# Point mutations in a minibinder against a Rhodobium peptidase

## The starting design

The starting design was an 82-residue, three-helix minibinder, modelled with its second helix lying across a peptidase from Rhodobium. All structures and outcomes described here were computed, and none has been tested experimentally.

Target sequence: MTEDDLELAGRIVSLGDNCEFGFVQRHLGLEPSGLLRWAIAWPENVIALLERIAAGDPLEGFFAFPGIEPYNAGMVREPVTGLLFHSQMRSSKDPETGVFSFQLPDDARREIHSTEESKFSYLLQKFQSTLRDEARLYVIRGTKKLTDAEISRVDMLLRGFNPGNRLLVQTADPERPGTFETRDDGILIGYVRQLATYVQADCYDREGWADLIKALRAELKAY

Starting sequence: GRRRFSEEELAEIFDRGVFFLYDVFQFLIGGKDEDDLDEEEEEVLFAIRSLRFYAKMGRVSFSDFVEIFEDILRLLEELASQ

Predicted complex (target, then binder):
Amino acid sequence: MTEDDLELAGRIVSLGDNCEFGFVQRHLGLEPSGLLRWAIAWPENVIALLERIAAGDPLEGFFAFPGIEPYNAGMVREPVTGLLFHSQMRSSKDPETGVFSFQLPDDARREIHSTEESKFSYLLQKFQSTLRDEARLYVIRGTKKLTDAEISRVDMLLRGFNPGNRLLVQTADPERPGTFETRDDGILIGYVRQLATYVQADCYDREGWADLIKALRAELKAY
Amino acid sequence: GRRRFSEEELAEIFDRGVFFLYDVFQFLIGGKDEDDLDEEEEEVLFAIRSLRFYAKMGRVSFSDFVEIFEDILRLLEELASQ
Repeated sequence: MTEDDLELAGRIVSLGDNCEFGFVQRHLGLEPSGLLRWAIAWPENVIALLERIAAGDPLEGFFAFPGIEPYNAGMVREPVTGLLFHSQMRSSKDPETGVFSFQLPDDARREIHSTEESKFSYLLQKFQSTLRDEARLYVIRGTKKLTDAEISRVDMLLRGFNPGNRLLVQTADPERPGTFETRDDGILIGYVRQLATYVQADCYDREGWADLIKALRAELKAY
Repeated sequence: GRRRFSEEELAEIFDRGVFFLYDVFQFLIGGKDEDDLDEEEEEVLFAIRSLRFYAKMGRVSFSDFVEIFEDILRLLEELASQ
């Protein structure tokens, strides 16, 4: 990996779903902050977020107290966007109802929430600025749940913010890891040996990702 | 006296714990693709994912890990009862 390869890897923006790319960056010694880097973000929620930003929606109440919802022991659901974030606001499941509730009383939880609200509000502002201010490569996980229509919609929205924005759909092909294809519409399809599982996102195809980043750097150097 | 875990020892214990929970989960879903899970299965998957994330980020104590581990075991037991 050259210095230019690492510069590219650090400028790629994750659209969430799986923490895999966040760990790819971390292993390379890169720690760019990003709204969706460590989030669970289903395609419909990503699309809705991009549509609202494009429409100038202020996303009033984003990550607001007391609106944040427990999702599981270590995650919260942000109700304005539907995004799931890892949080230190720990929850427990009621064995009778099956419903998660925050463990700490509101006073103690508010202190944790205030710190996280500051962080995620900053990351939302950064995400909005990034969409417009510099052409970037955005990566989305190419799973069964991601349809061609959704891929095209994400790409159209990204290019609406900045015509230089590009979309990489990361998927698996064990016969050609570390390569990519360019669709007729300019969307990039990147291949690694396998997608990391949701639980083992840190156990990704290291060689495949390194080769893919090098190949993308060669392609994108003309910009 | 009683030995305390090093950071490296804790990381190994946490990995073994998470992998145990995940192995049980994978057995219960019978080779189903993780993208084809129903709502209850997905809840369990994301709980295990969250525990793994915090363990890898160094943001969970041993006692917190054990508590969450036990919560996930209960989720797995519920899933297995179907």

On helix 2, binder Phe46 lay against target Ile40, Trp42, Tyr71 and Leu84, and binder Phe53 against target Cys19, Trp38 and His86. The acidic loop preceding this helix met target Lys144, Lys145 and Tyr198. Helix 1 leaned on target Val199 and Gln200, while helix 3 reached target Ala73 and Lys93. Each mutation was made in the best binder so far, termed the incumbent.

## E42M

The predicted effect of E42M on binding was neutral. Binder Glu42, on helix 2, had formed a salt bridge with target Lys145, whereas methionine only grazed target Trp42. The bridge appeared dispensable, although new contacts from binder Phe46 and Arg49 may have offset its loss.

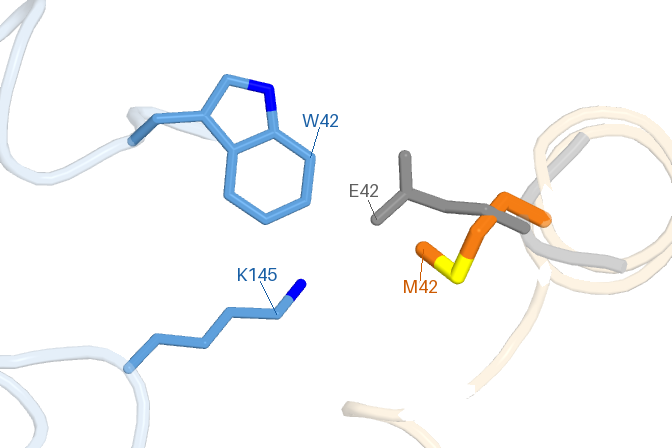
E42M beside target Trp42 and Lys145, with the old side chain gray, the new one orange and target residues blue. Each close-up shows one of several predicted models, with close polar atoms joined by dashes; some don't hold up in repeat predictions, and the text doesn't count them.

## E34L

The E34L design showed a loss of predicted affinity. Binder Glu34, in the acidic loop, had rested on target Tyr198 and hydrogen-bonded to its backbone. Leucine made no lasting contact, and neighbouring binder Asp35 and Asp36 also lost interactions, suggesting that a polar side chain here helped to position the loop.

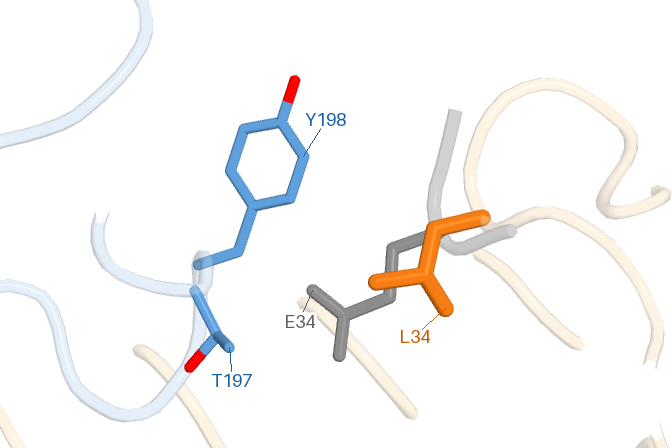
E34L with target Thr197 and Tyr198.

## L28I

Against the incumbent, the L28I design tied on predicted affinity. Neither side chain at this helix 1 position engaged the target consistently, so the conservative exchange probably left the interface undisturbed.

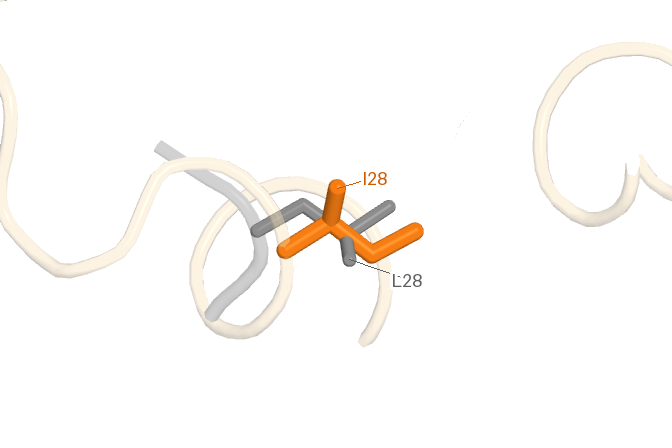
L28I, with no target residue near enough to be drawn.

## D35P

When D35P was made, modelled affinity fell. Binder Asp35 had lain against target Thr143 and Lys145 and hydrogen-bonded to target Tyr198. With proline, the binder could not be placed reliably. Removing the carboxylate or constraining the loop backbone could each have been responsible.

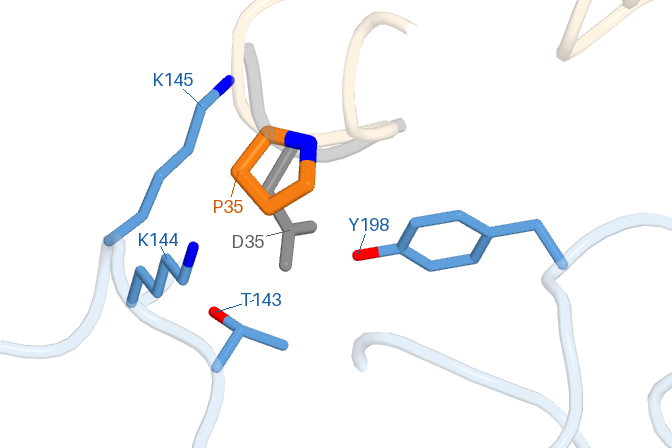
D35P with target Thr143, Lys144, Lys145 and Tyr198.

## K56Y

K56Y had a neutral effect on computed binding. Binder Lys56, late in helix 2, had touched target Phe23 and formed a salt bridge with target Asp202. Tyrosine retained only the contact with Phe23, suggesting that a positive charge was not essential here.

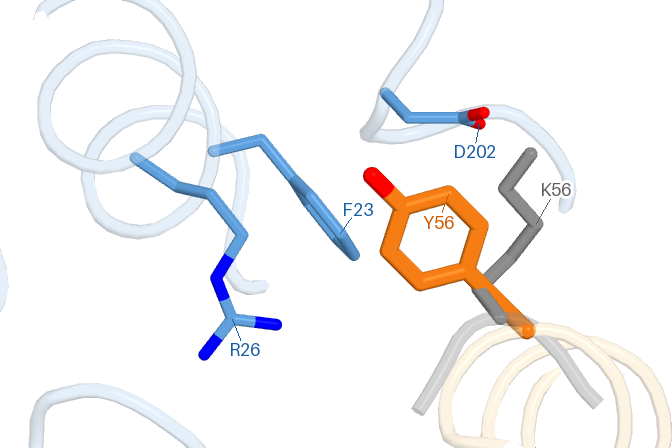
K56Y with target Phe23, Arg26 and Asp202.

## F53Y

The F53Y design reached parity with the incumbent in predicted affinity. Like binder Phe53, tyrosine nestled against target Trp38 and His86, although it no longer met target Cys19. The shared aromatic ring probably preserved the packing that mattered.

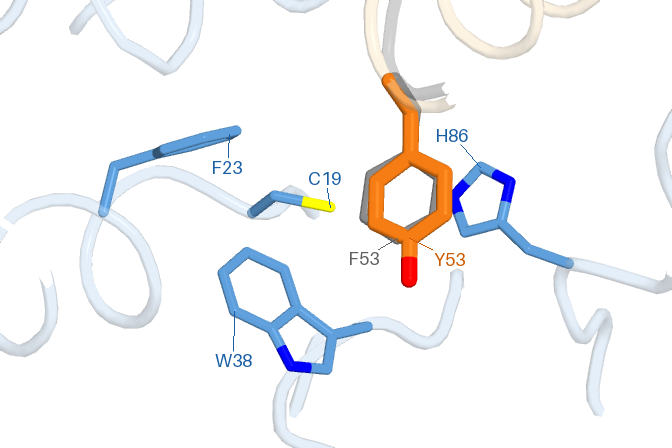
F53Y with target Cys19, Phe23, Trp38 and His86.

## E42K

Against the incumbent, still the starting design, E42K tied on expected affinity. The salt bridge from binder Glu42 to target Lys145 gave way to a close approach of like charges, while binder Asp35 gained a backbone hydrogen bond to that lysine. Together with E42M, this implied that charge at position 42 mattered little.

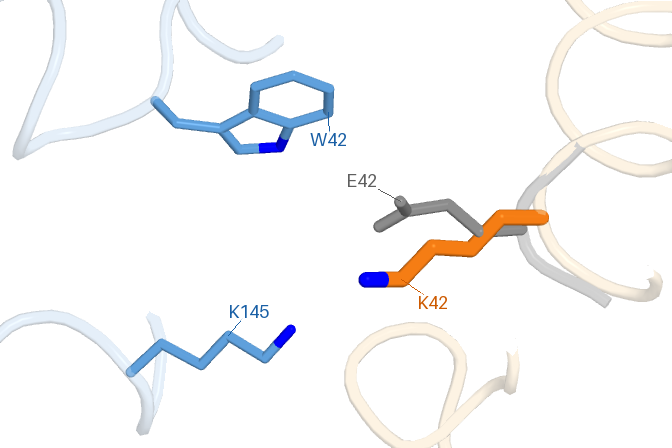
E42K with target Trp42 and Lys145.

## D71E

When D71E was made, predicted affinity climbed, and this design became the incumbent. Binder Asp71, on helix 3, had made no persistent target contact, whereas glutamate hydrogen-bonded to the backbone of target Lys93. Since the charge was unchanged, the gain probably came from the additional methylene bringing the carboxylate within reach.

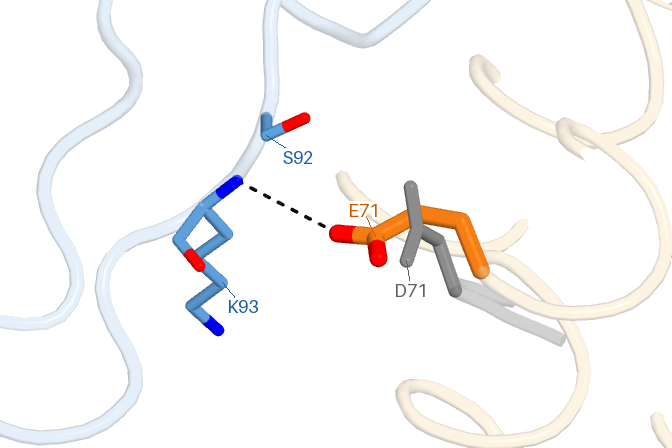
D71E with target Ser92 and Lys93.

## E42P

The predicted effect of E42P on binding was strongly detrimental. Binder Glu42 had paired with target Lys145, but the proline design yielded no dependable binding arrangement. Because methionine and lysine had been tolerated, the lost salt bridge was an unlikely cause. More plausibly, proline, which lacks a backbone amide hydrogen, distorted helix 2.

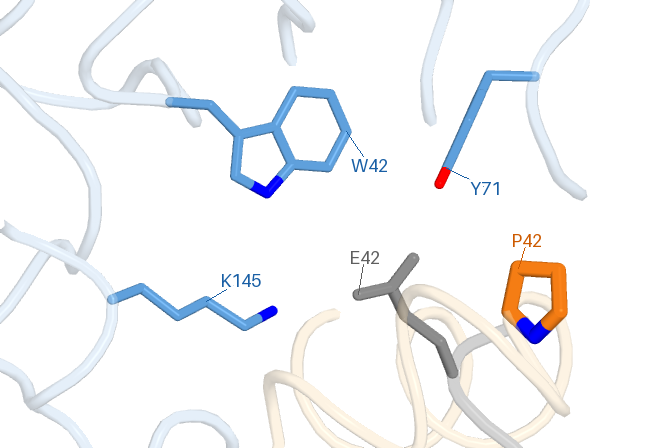
E42P laid onto the earlier design's pose, with target Trp42, Tyr71 and Lys145.

## E43Q

The E43Q design showed a large gain in predicted affinity and became the incumbent, retaining D71E. Binder Glu43, on helix 2, had touched target Phe100 and formed a salt bridge with target Lys93. Glutamine stayed against Phe100, settled onto target Tyr71 and hydrogen-bonded to its backbone, while its own backbone bonded to target Asn72.

An amide can donate a hydrogen bond where a carboxylate cannot, which may explain the better fit to this target strand. Binder Glu40 meanwhile formed a salt bridge with target Lys93, possibly compensating for the one removed.

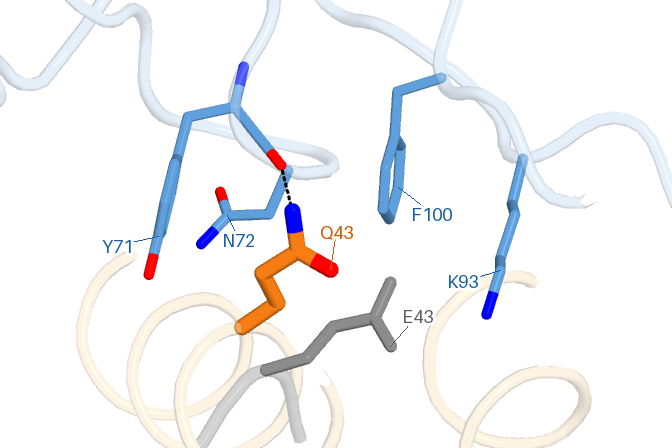
E43Q with target Tyr71, Asn72, Lys93 and Phe100.

## A47L

Against the incumbent, the A47L design lost on modelled affinity. Binder Ala47, on helix 2, had sat against target Asn72, and leucine reached target Ala73 as well. The contacts alone did not explain the decline, although the larger side chain may have crowded a closely fitting surface.

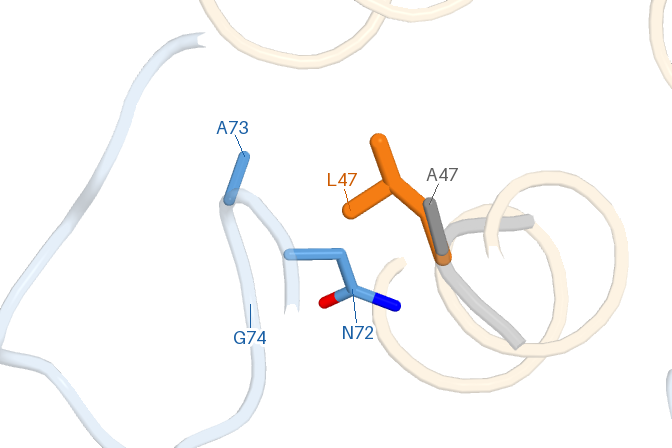
A47L with target Asn72, Ala73 and Gly74.

## F53A

When F53A was made, predicted affinity dropped sharply. In the incumbent, binder Phe53 had lodged among target Phe23, Trp38 and His86. Alanine scarcely reached His86, and binder Met57 lost contact with target Arg26. Given the tolerance of tyrosine, this aromatic patch appeared to need a large ring to fill it.

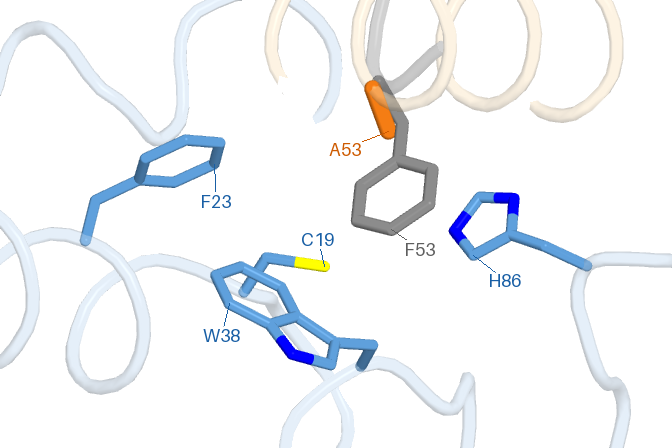
F53A with target Cys19, Phe23, Trp38 and His86.

## E71D

The effect of E71D on computed binding was highly unfavorable. Binder Glu71 had rested on target Ser92 and bonded to the backbone of target Lys93, whereas aspartate merely brushed target Ser91, Ser92 and Gln103. This reversion supported the inference that side-chain length mattered, even with binder Gln43 present, and Glu71 was kept.

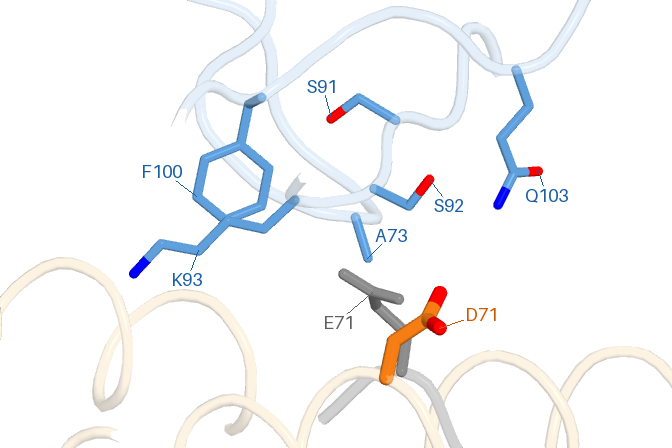
E71D with target Ser91, Ser92, Lys93 and Gln103 among the surrounding residues.

## R49A

The R49A design gained predicted affinity and became the incumbent. Binder Arg49, midway along helix 2, had contacted target Ile40 and Tyr198 and hydrogen-bonded to target His86. Alanine touched only target Val199, so the contacts offered no clear explanation. Burying a long, charged side chain may have cost more than its interactions returned, and alanine also favors helix formation.

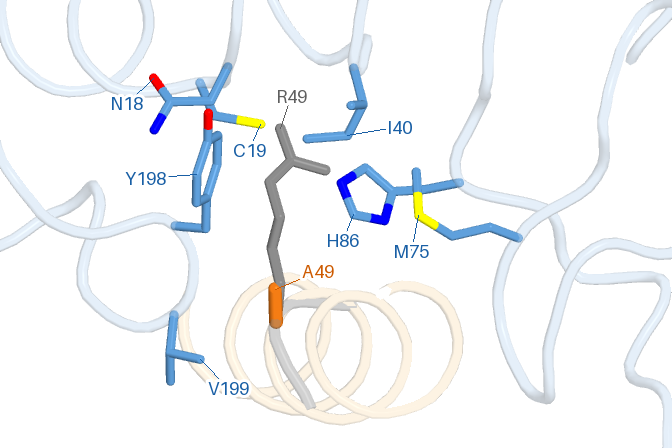
R49A with nearby target residues, including Ile40, His86, Tyr198 and Val199.

## E34D

Against the incumbent, the E34D design tied on predicted affinity and was not adopted. Binder Glu34 by then only skimmed target Thr197 and Tyr198, and aspartate settled against Tyr198. Unlike leucine, it preserved the loop's acidic character, which may explain its tolerance, although the two mutations were made in different backgrounds.

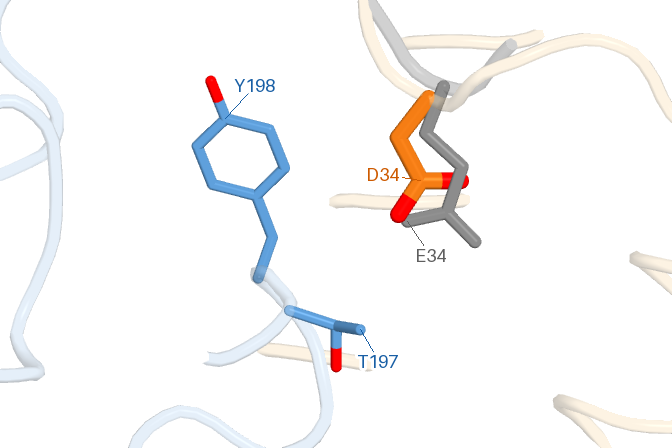
E34D with target Thr197 and Tyr198.

## The final design: D71E, E43Q and R49A

The best design carried D71E, E43Q and R49A. Its predicted binding was far better than that of the starting design, and its interface was modelled with confidence.

Final sequence: GRRRFSEEELAEIFDRGVFFLYDVFQFLIGGKDEDDLDEEEEQVLFAIASLRFYAKMGRVSFSDFVEIFEEILRLLEELASQ

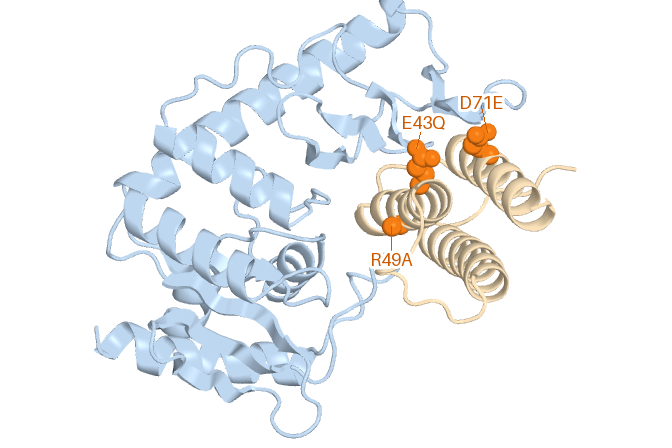
The final complex, with the target pale blue, the binder pale orange and the side chains introduced by E43Q, R49A and D71E as orange spheres.

## What the target wants from a binder

The predictions favored a central helix presenting an aromatic ring at binder position 53, either phenylalanine or tyrosine, to target Trp38 and His86. Binder Phe46 covered the hydrophobic patch around target Ile40, Trp42 and Tyr71, although its contribution was never tested by mutation. Polar side chains able to reach the target backbone were also favored: glutamine at binder position 43 for target Tyr71, and glutamate at binder position 71 for target Lys93.

Elsewhere on the binder, alanine was preferred to leucine at position 47 and to arginine at 49. Acidic residues suited loop positions 34 and 35, whereas the salt bridges from positions 42 and 56 were replaceable. The predictions argued against proline at 35 or 42, leucine at 34 or 47, shortening Glu71 and removing the ring at 53.